Single and paired substitutions in a nanobody against a PemK/MazF family toxin

The target was a type II toxin-antitoxin system PemK/MazF family toxin from Negativicoccus succinicivorans.

Target sequence: MEIGEWEVWWAFVKFEDSSQIKRRPVLILGTGEIAIIAPLTSHEPRKGYVGEYELRSWQKVGLSKPSVIRLSKKGKINSKYLDCKIGVLPGGDIERIKIVMEFHQL

Starting nanobody, numbered sequentially along the chain: QVQLQESGGGLVQAGGSLRLSCAASGNILSKNQNGWYRQAPGKERELVAGINTNGVAVYADSVKGRFTISRDNAKNTVYLQMNSLKPEDTAVYYCAVLIRVGPGSRRFTQYWGQGTQVTVSS

Predicted structure:
């Protein structure tokens, strides 16, 4: 199973406010045995929080709902918990996400 | 030595416009990412707009459509055009330059100007 940076995958991850592991979309920010990922959600962007990136290209990526990437919640997972690829971000989103992360030191 | 100097702040009526300028010593603005941050009393400093070396800009949601960041590399100057100003835009505005810690690093050192006050009266 080969994963690439800036791909969106289904993954088995723990929600920030739950002890249960759930299947949810994640953005790949780093590859390897331990992947660096940021979660996606269909919830509205949280007001007052940095790194809430509204992914308007969700259909082009292959997602079924409008989605927000929560860059402030990036974390590490073992890559064995990555399930299947949804798609890849368009270059315009990649460049904007890099800027957001760099200016917020995420 | 990085030196940044903001100018163009002041008092303006709601609905008005201001253009902030940030001059830098040397050639640092053309080679690095630049941004504008603001800090209102009692609040944390927040990113208003950022621009990378390719000219791609990002904006805080509260200013999208009203503010425009731009850069003039020949003058080594970054601008923030602020239109349709609201009282909630009242803050000290800081110019920043982000200089990569080392080649390929994802970390940056942030350098700040002294700030310029923007006050928007209702």
């Amino acid at each position: 199973m080969e994963i690439g940076e800036w791909e969106v995958w289904w993954a088995f991850v723990k929600f920030e406010d739950s002890s249960q592991i759930k299947r949810r979309p994640v953005l790949i920010l780093g590859t390897g045995e331990i992947a660096i990922i940021a979660p996606l959600t269909s919830h509205e962007p949280r007001k007052g929080y940095v790194g809430e990136y509204e992914l308007r290209s969700w259909q082009k990526v292959g997602l079924s709902k409008p989605s927000v990437i929560r860059l402030s919640k990036k974390g590490k997972i073992n890559s064995k918990y990555l399930d299947c690829k949804i798609g890849v971000l368009p270059g315009g989103d990649i460049e904007r996400i890099k800027i957001v992360m760099e200016f917020h030191q995420l | 030595q990085v030196q940044l100097q903001e100018s163009g702040g002041g008092l303006v009526q709601a609905g008005g416009s201001l253009r902030l300028s940030c001059a830098a010593s040397g050639n640092i603005l053309s080679k690095n990412q630049n941004g504008w941050y603001r800090q209102a009393p009692g609040k944390e400093r927040e990113l208003v707009a950022g621009i990378n070396t390719n000219g791609v800009a990002v904006y805080a949601d509260s200013v999208k459509g009203r503010f425009t960041i731009s850069r003039d590399n020949a003058k080594n100057t970054v601008y923030l055009q602020m239109n349709s100003l609201k009282p909630e835009d009242t803050a000290v505005y800081y110019c920043a330059v982000l200089i990569r810690v080392g080649p390929g690093s994802r970390r940056f050192t942030q350098y700040w100007g002294q700030g310029t006050q923007v006050t928007v009266s209702s």

All structures and effects described here came from computational prediction of the binding interface, not from measurement.

The first step paired Q33W in CDR1 with V56L in CDR2 and gave a far poorer predicted binder. Nanobody Gln33 had hydrogen-bonded to target Glu102 and rested against Phe103, while nanobody Val56 lay against target Glu95 and Ile99. The variant could not be placed reliably. Either larger side chain may have crowded the interface.

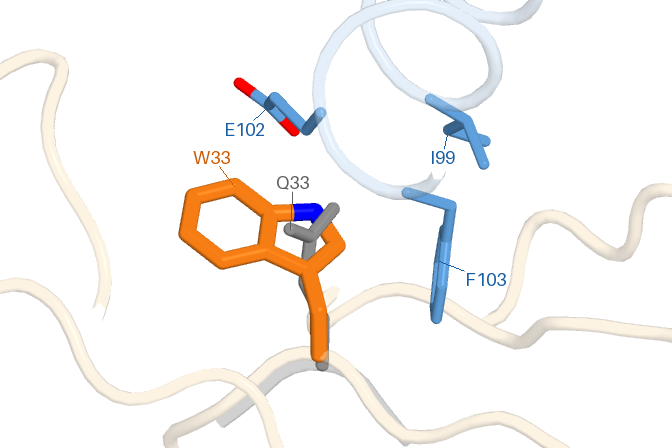
Q33W, overlaid on the earlier pose, near target Ile99, Glu102 and Phe103, with the old side chain gray, the new one orange and target residues blue. The close-ups each come from a single predicted structure, whose polar contacts are dashed; some don't hold up in repeat predictions, and the text doesn't count them.

Q33R was predicted to be tolerated, with essentially no change. Arginine replaced the hydrogen bond to target Glu102 with a salt bridge and packed against both Glu102 and Phe103. Its long, flexible side chain apparently did the same job as glutamine, and the starting design remained the current lead.

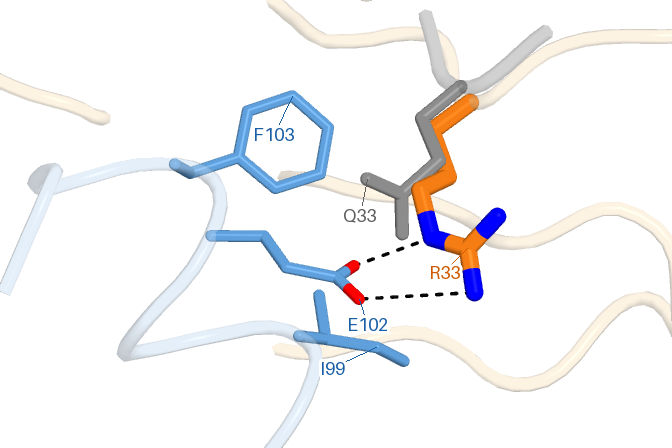
Q33R beside target Ile99, Glu102 and Phe103.

Together, N34V in CDR1 and G50L in CDR2 were predicted to be very damaging. Both original residues had only grazed target Phe103, and no dependable pose emerged for the variant. Leucine may have needed room that glycine had left free, although the two effects could not be separated.

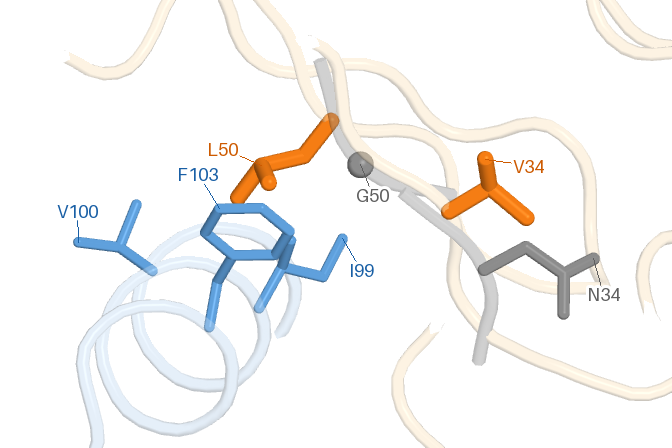
G50L and N34V near target Ile99, Val100 and Phe103.

With G50D alone, the nanobody was predicted to bind far more weakly, and its position on the target became uncertain. Aspartate would put both bulk and charge beside the hydrophobic ring of target Phe103, which suggested that this spot was best left without a side chain.

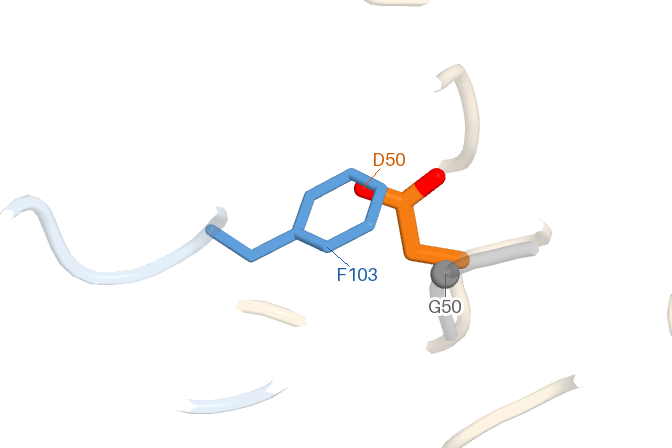
G50D near target Phe103, overlaid on the earlier pose.

F108L, in CDR3, produced a better predicted binder and became the current lead. Leucine packed against target Glu102, as phenylalanine had. The smaller side chain may have fitted more comfortably there, but the contacts themselves did not explain the gain.

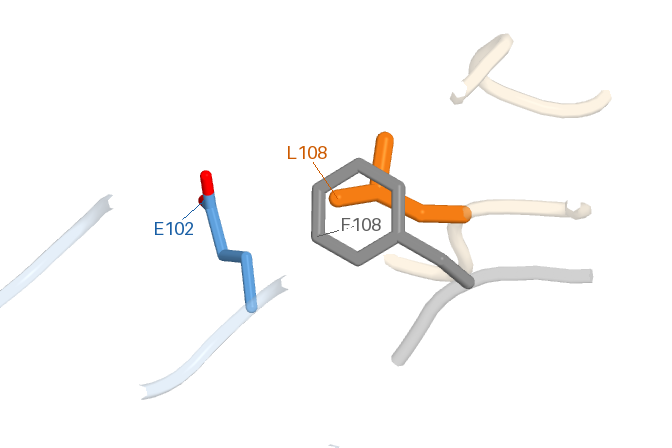
F108L beside target Glu102.

The next step combined Q33H with I51F in CDR2, and the variant was predicted to bind more weakly than the current lead. It adopted a different pose, in which nanobody His33 still lay against target Phe103 but hydrogen-bonded to that residue's backbone instead of to Glu102. Nanobody position 51 made only marginal contact with Phe103 before and after.

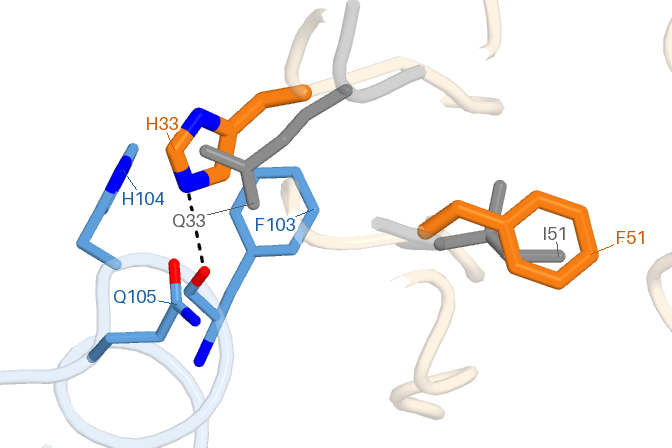
Q33H and I51F near target Phe103, His104 and Gln105, with the old binder overlaid on the new pose.

Q33H on its own gave a far poorer predicted binder. Histidine kept the hydrogen bond to target Glu102 and packed against Glu102 and Phe103. Elsewhere, however, nanobody Tyr37 lost its packing on target Phe103, and nanobody Val58 lost contact with target Arg96. Nanobody Asp61 also moved away from the like-charged target Glu54, evidently without making up the loss. The rigid ring may have preserved its own bond at the expense of the wider fit.

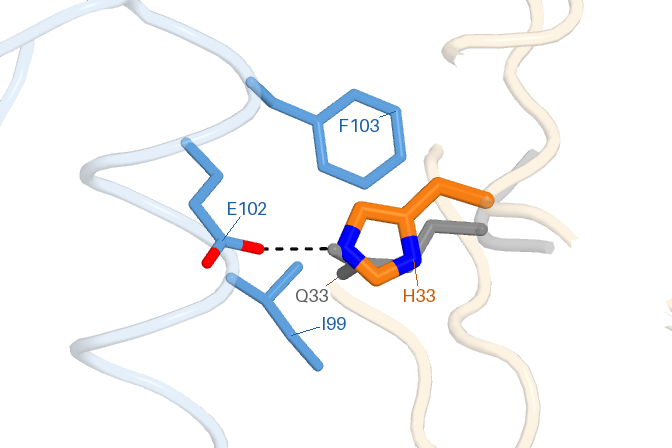
Q33H beside target Ile99, Glu102 and Phe103.

L98M, in CDR3, was predicted to be highly damaging. In the current lead, nanobody Leu98 lay against both Glu102 and Phe103 of the target, whereas methionine reached only Phe103. Hydrophobicity alone was apparently insufficient, and the branched shape of leucine seemed to matter.

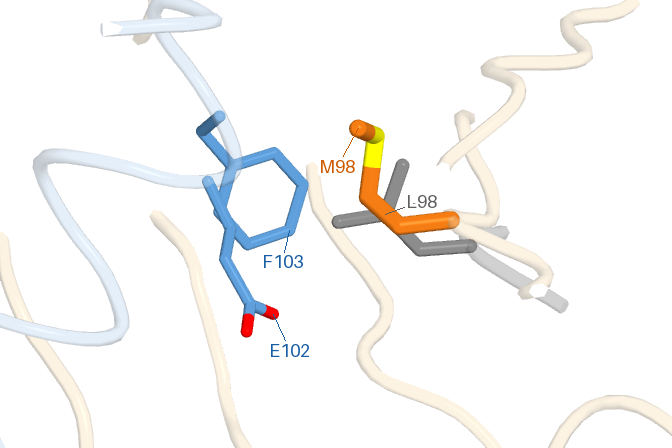
L98M beside target Glu102 and Phe103.

The nanobody carrying G35D in CDR1 was predicted to bind far more weakly, and no reliable complex was obtained. Like nanobody Gly50, Gly35 had sat at the edge of contact with target Phe103. A charged side chain probably intruded on the space around the ring.

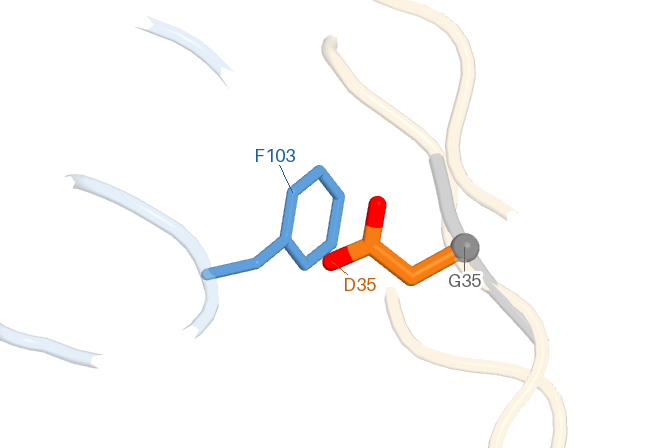
G35D near target Phe103, overlaid on the earlier pose.

Pairing N34M with N52Y in CDR2 yielded a much poorer predicted binder with no well-defined pose. Nanobody Asn34 had only brushed target Phe103, but Asn52 had hydrogen-bonded to target Glu95 and packed against Ile99. A bulky tyrosine could have disrupted both contacts, though this step did not isolate it.

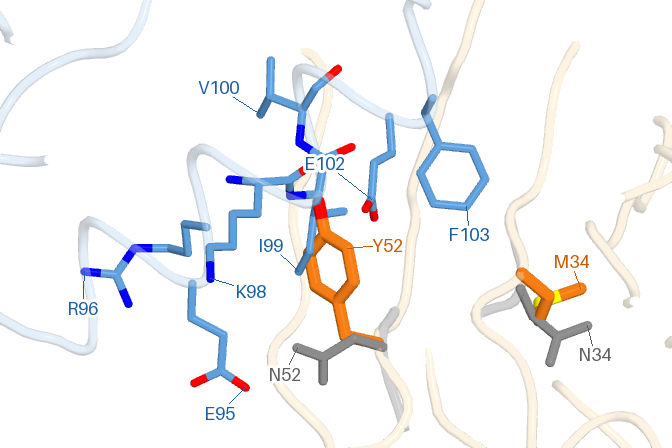
N52Y and N34M, overlaid on the earlier pose, near target residues including Glu95, Ile99 and Phe103.

G50R with I51V was predicted to be severely damaging. Both nanobody positions had been in slight contact with target Phe103, and the variant found no convincing placement. Valine may have contributed, but every variant with a side chain at position 50, whether hydrophobic, acidic or basic, fared badly, pointing to a lack of space.

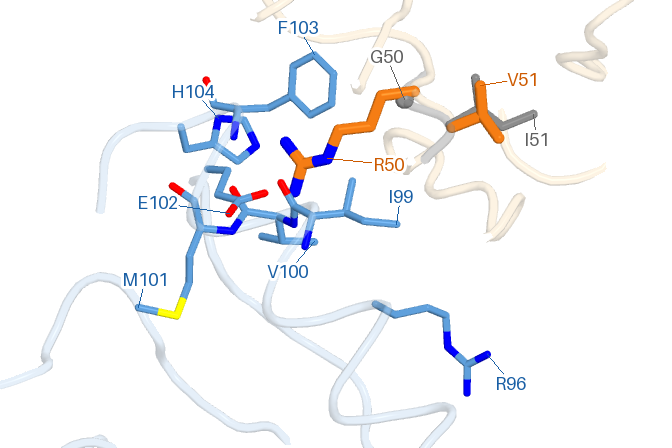
G50R and I51V, overlaid on the earlier pose, near target residues including Ile99, Val100 and Phe103.

N34M alone was predicted to be advantageous and joined F108L in the current lead. Methionine, like asparagine, scarcely met target Phe103, so the contacts offered no explanation, though better packing within the nanobody was one possibility. The result also implicated N52Y, alone or in combination, in the earlier pair's loss.

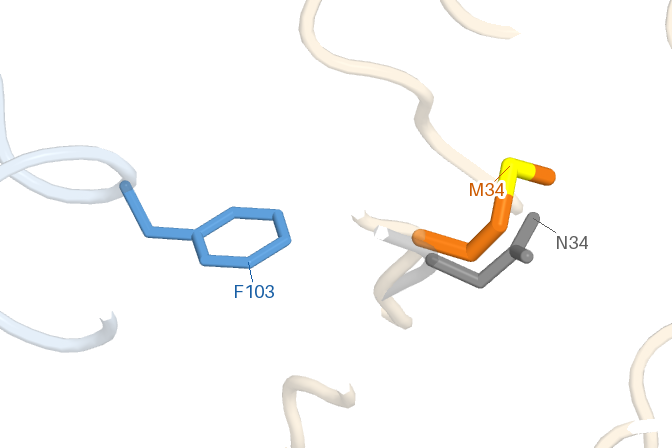
N34M near target Phe103.

Q33S led to a poorer predicted binder. Serine retained both the hydrogen bond to target Glu102 and the packing against Phe103, leaving no obvious cause. Its shorter side chain may have filled the site less completely than glutamine or arginine.

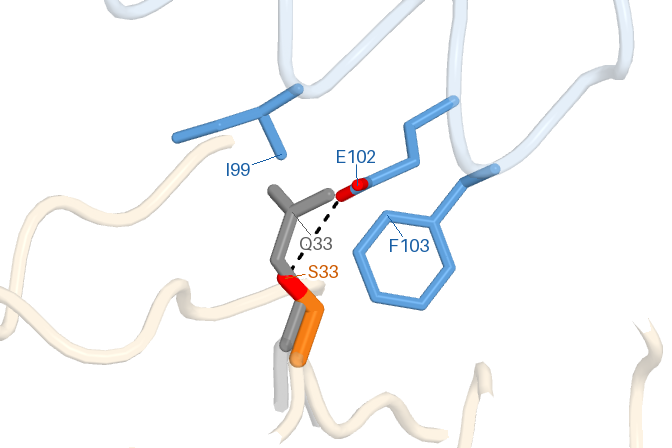
Q33S beside target Ile99, Glu102 and Phe103.

Predicted binding was about the same after T109I in CDR3, and the substitution was not carried forward. Neither threonine nor isoleucine made lasting contact with the target, consistent with a side chain lying outside the interface.

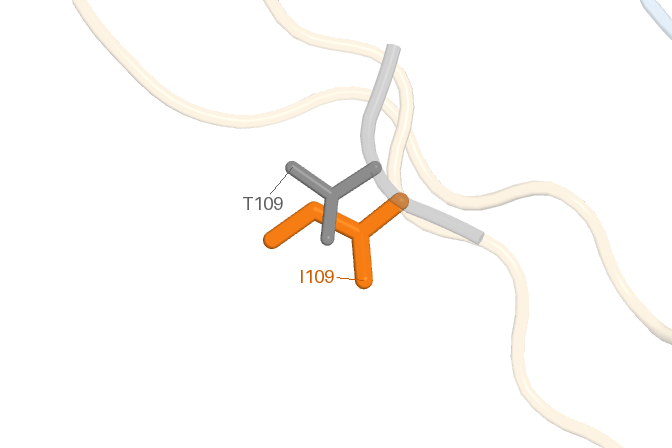
T109I, with no target residue close enough to be drawn.

L98R was predicted to make the nanobody bind far more weakly. Where leucine had packed against target Glu102 and Phe103, arginine left the complex without a trustworthy pose. The nearby glutamate might have offered a salt bridge, but this site appeared to need the compact, nonpolar shape of leucine, which neither arginine nor methionine reproduced.

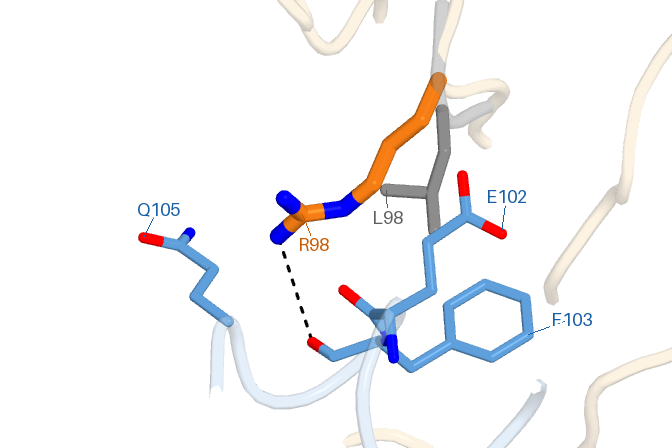
L98R near target Glu102, Phe103 and Gln105.

With I28T and K31I, both in CDR1, the design was predicted to bind more tightly and became the current lead. Neither position touched the target consistently before or after. Any benefit was presumably indirect, perhaps through the shape of the loop, and could not be assigned to either substitution.

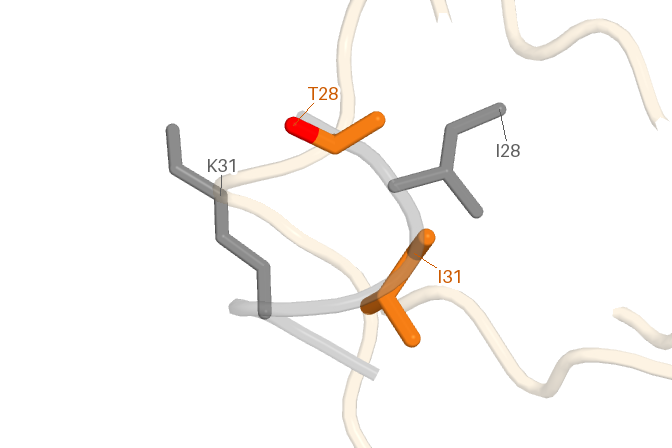
I28T and K31I, with no target residue close enough to be drawn.

Q33V resulted in a far poorer predicted binder. In the current lead, nanobody Gln33 hydrogen-bonded to target Glu102 and packed against Ile99 and Phe103. Valine, short and nonpolar, kept only the Phe103 contact. Taken together, the variants at this position suggested a need for length, flexibility and a hydrogen-bond donor.

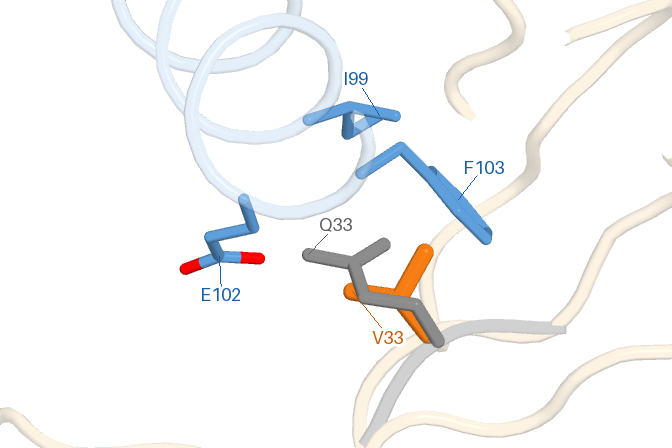
Q33V beside target Ile99, Glu102 and Phe103.

The best design overall carried I28T, K31I, N34M and F108L. It was a far better predicted binder than the starting nanobody, and its interface was modelled with confidence.

Final sequence: QVQLQESGGGLVQAGGSLRLSCAASGNTLSINQMGWYRQAPGKERELVAGINTNGVAVYADSVKGRFTISRDNAKNTVYLQMNSLKPEDTAVYYCAVLIRVGPGSRRLTQYWGQGTQVTVSS

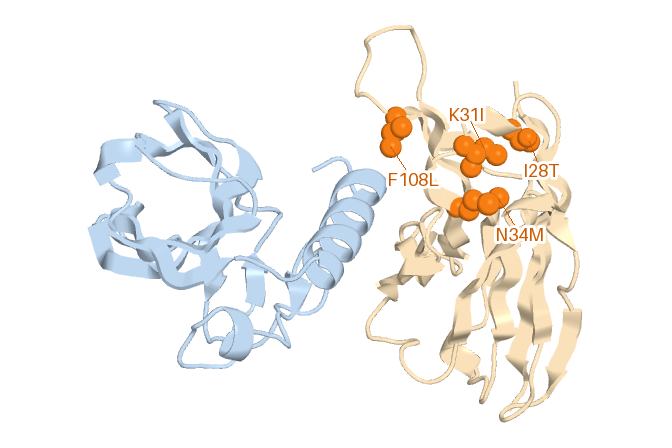
The final complex, with the target pale blue, the nanobody pale orange and side chains that differ from the start as orange spheres.

The predictions favored a binder that enclosed Phe103 on the target's helical stretch from Glu95 to His104. Nanobody Gln33, Tyr37, Leu47 and Leu98 packed around that residue, while Tyr37 and Gln110 hydrogen-bonded to its backbone and Leu47 also reached target His104. Further along, nanobody Asn52 and Asn54 hydrogen-bonded to target Glu95, and Val56 and Val58 covered Ile99, with Val58 extending to Arg96 and Val100. These small polar and branched nonpolar residues suited their partners, although none was varied alone. Nanobody Asp61 and Lys64 remained near like charges on target Glu54 and Arg56, and neither was substituted.

Around target Glu102, the predictions favored a long, flexible donor such as glutamine or arginine at nanobody position 33, and leucine at both 98 and 108. They also favored methionine at 34 and the Thr28 and Ile31 pair, for reasons the contacts did not reveal. They disfavored rings or short side chains at 33, methionine or arginine at 98 and probably tyrosine at 52. Nanobody positions 35 and 50 were best kept as glycine, apparently leaving room for target Phe103.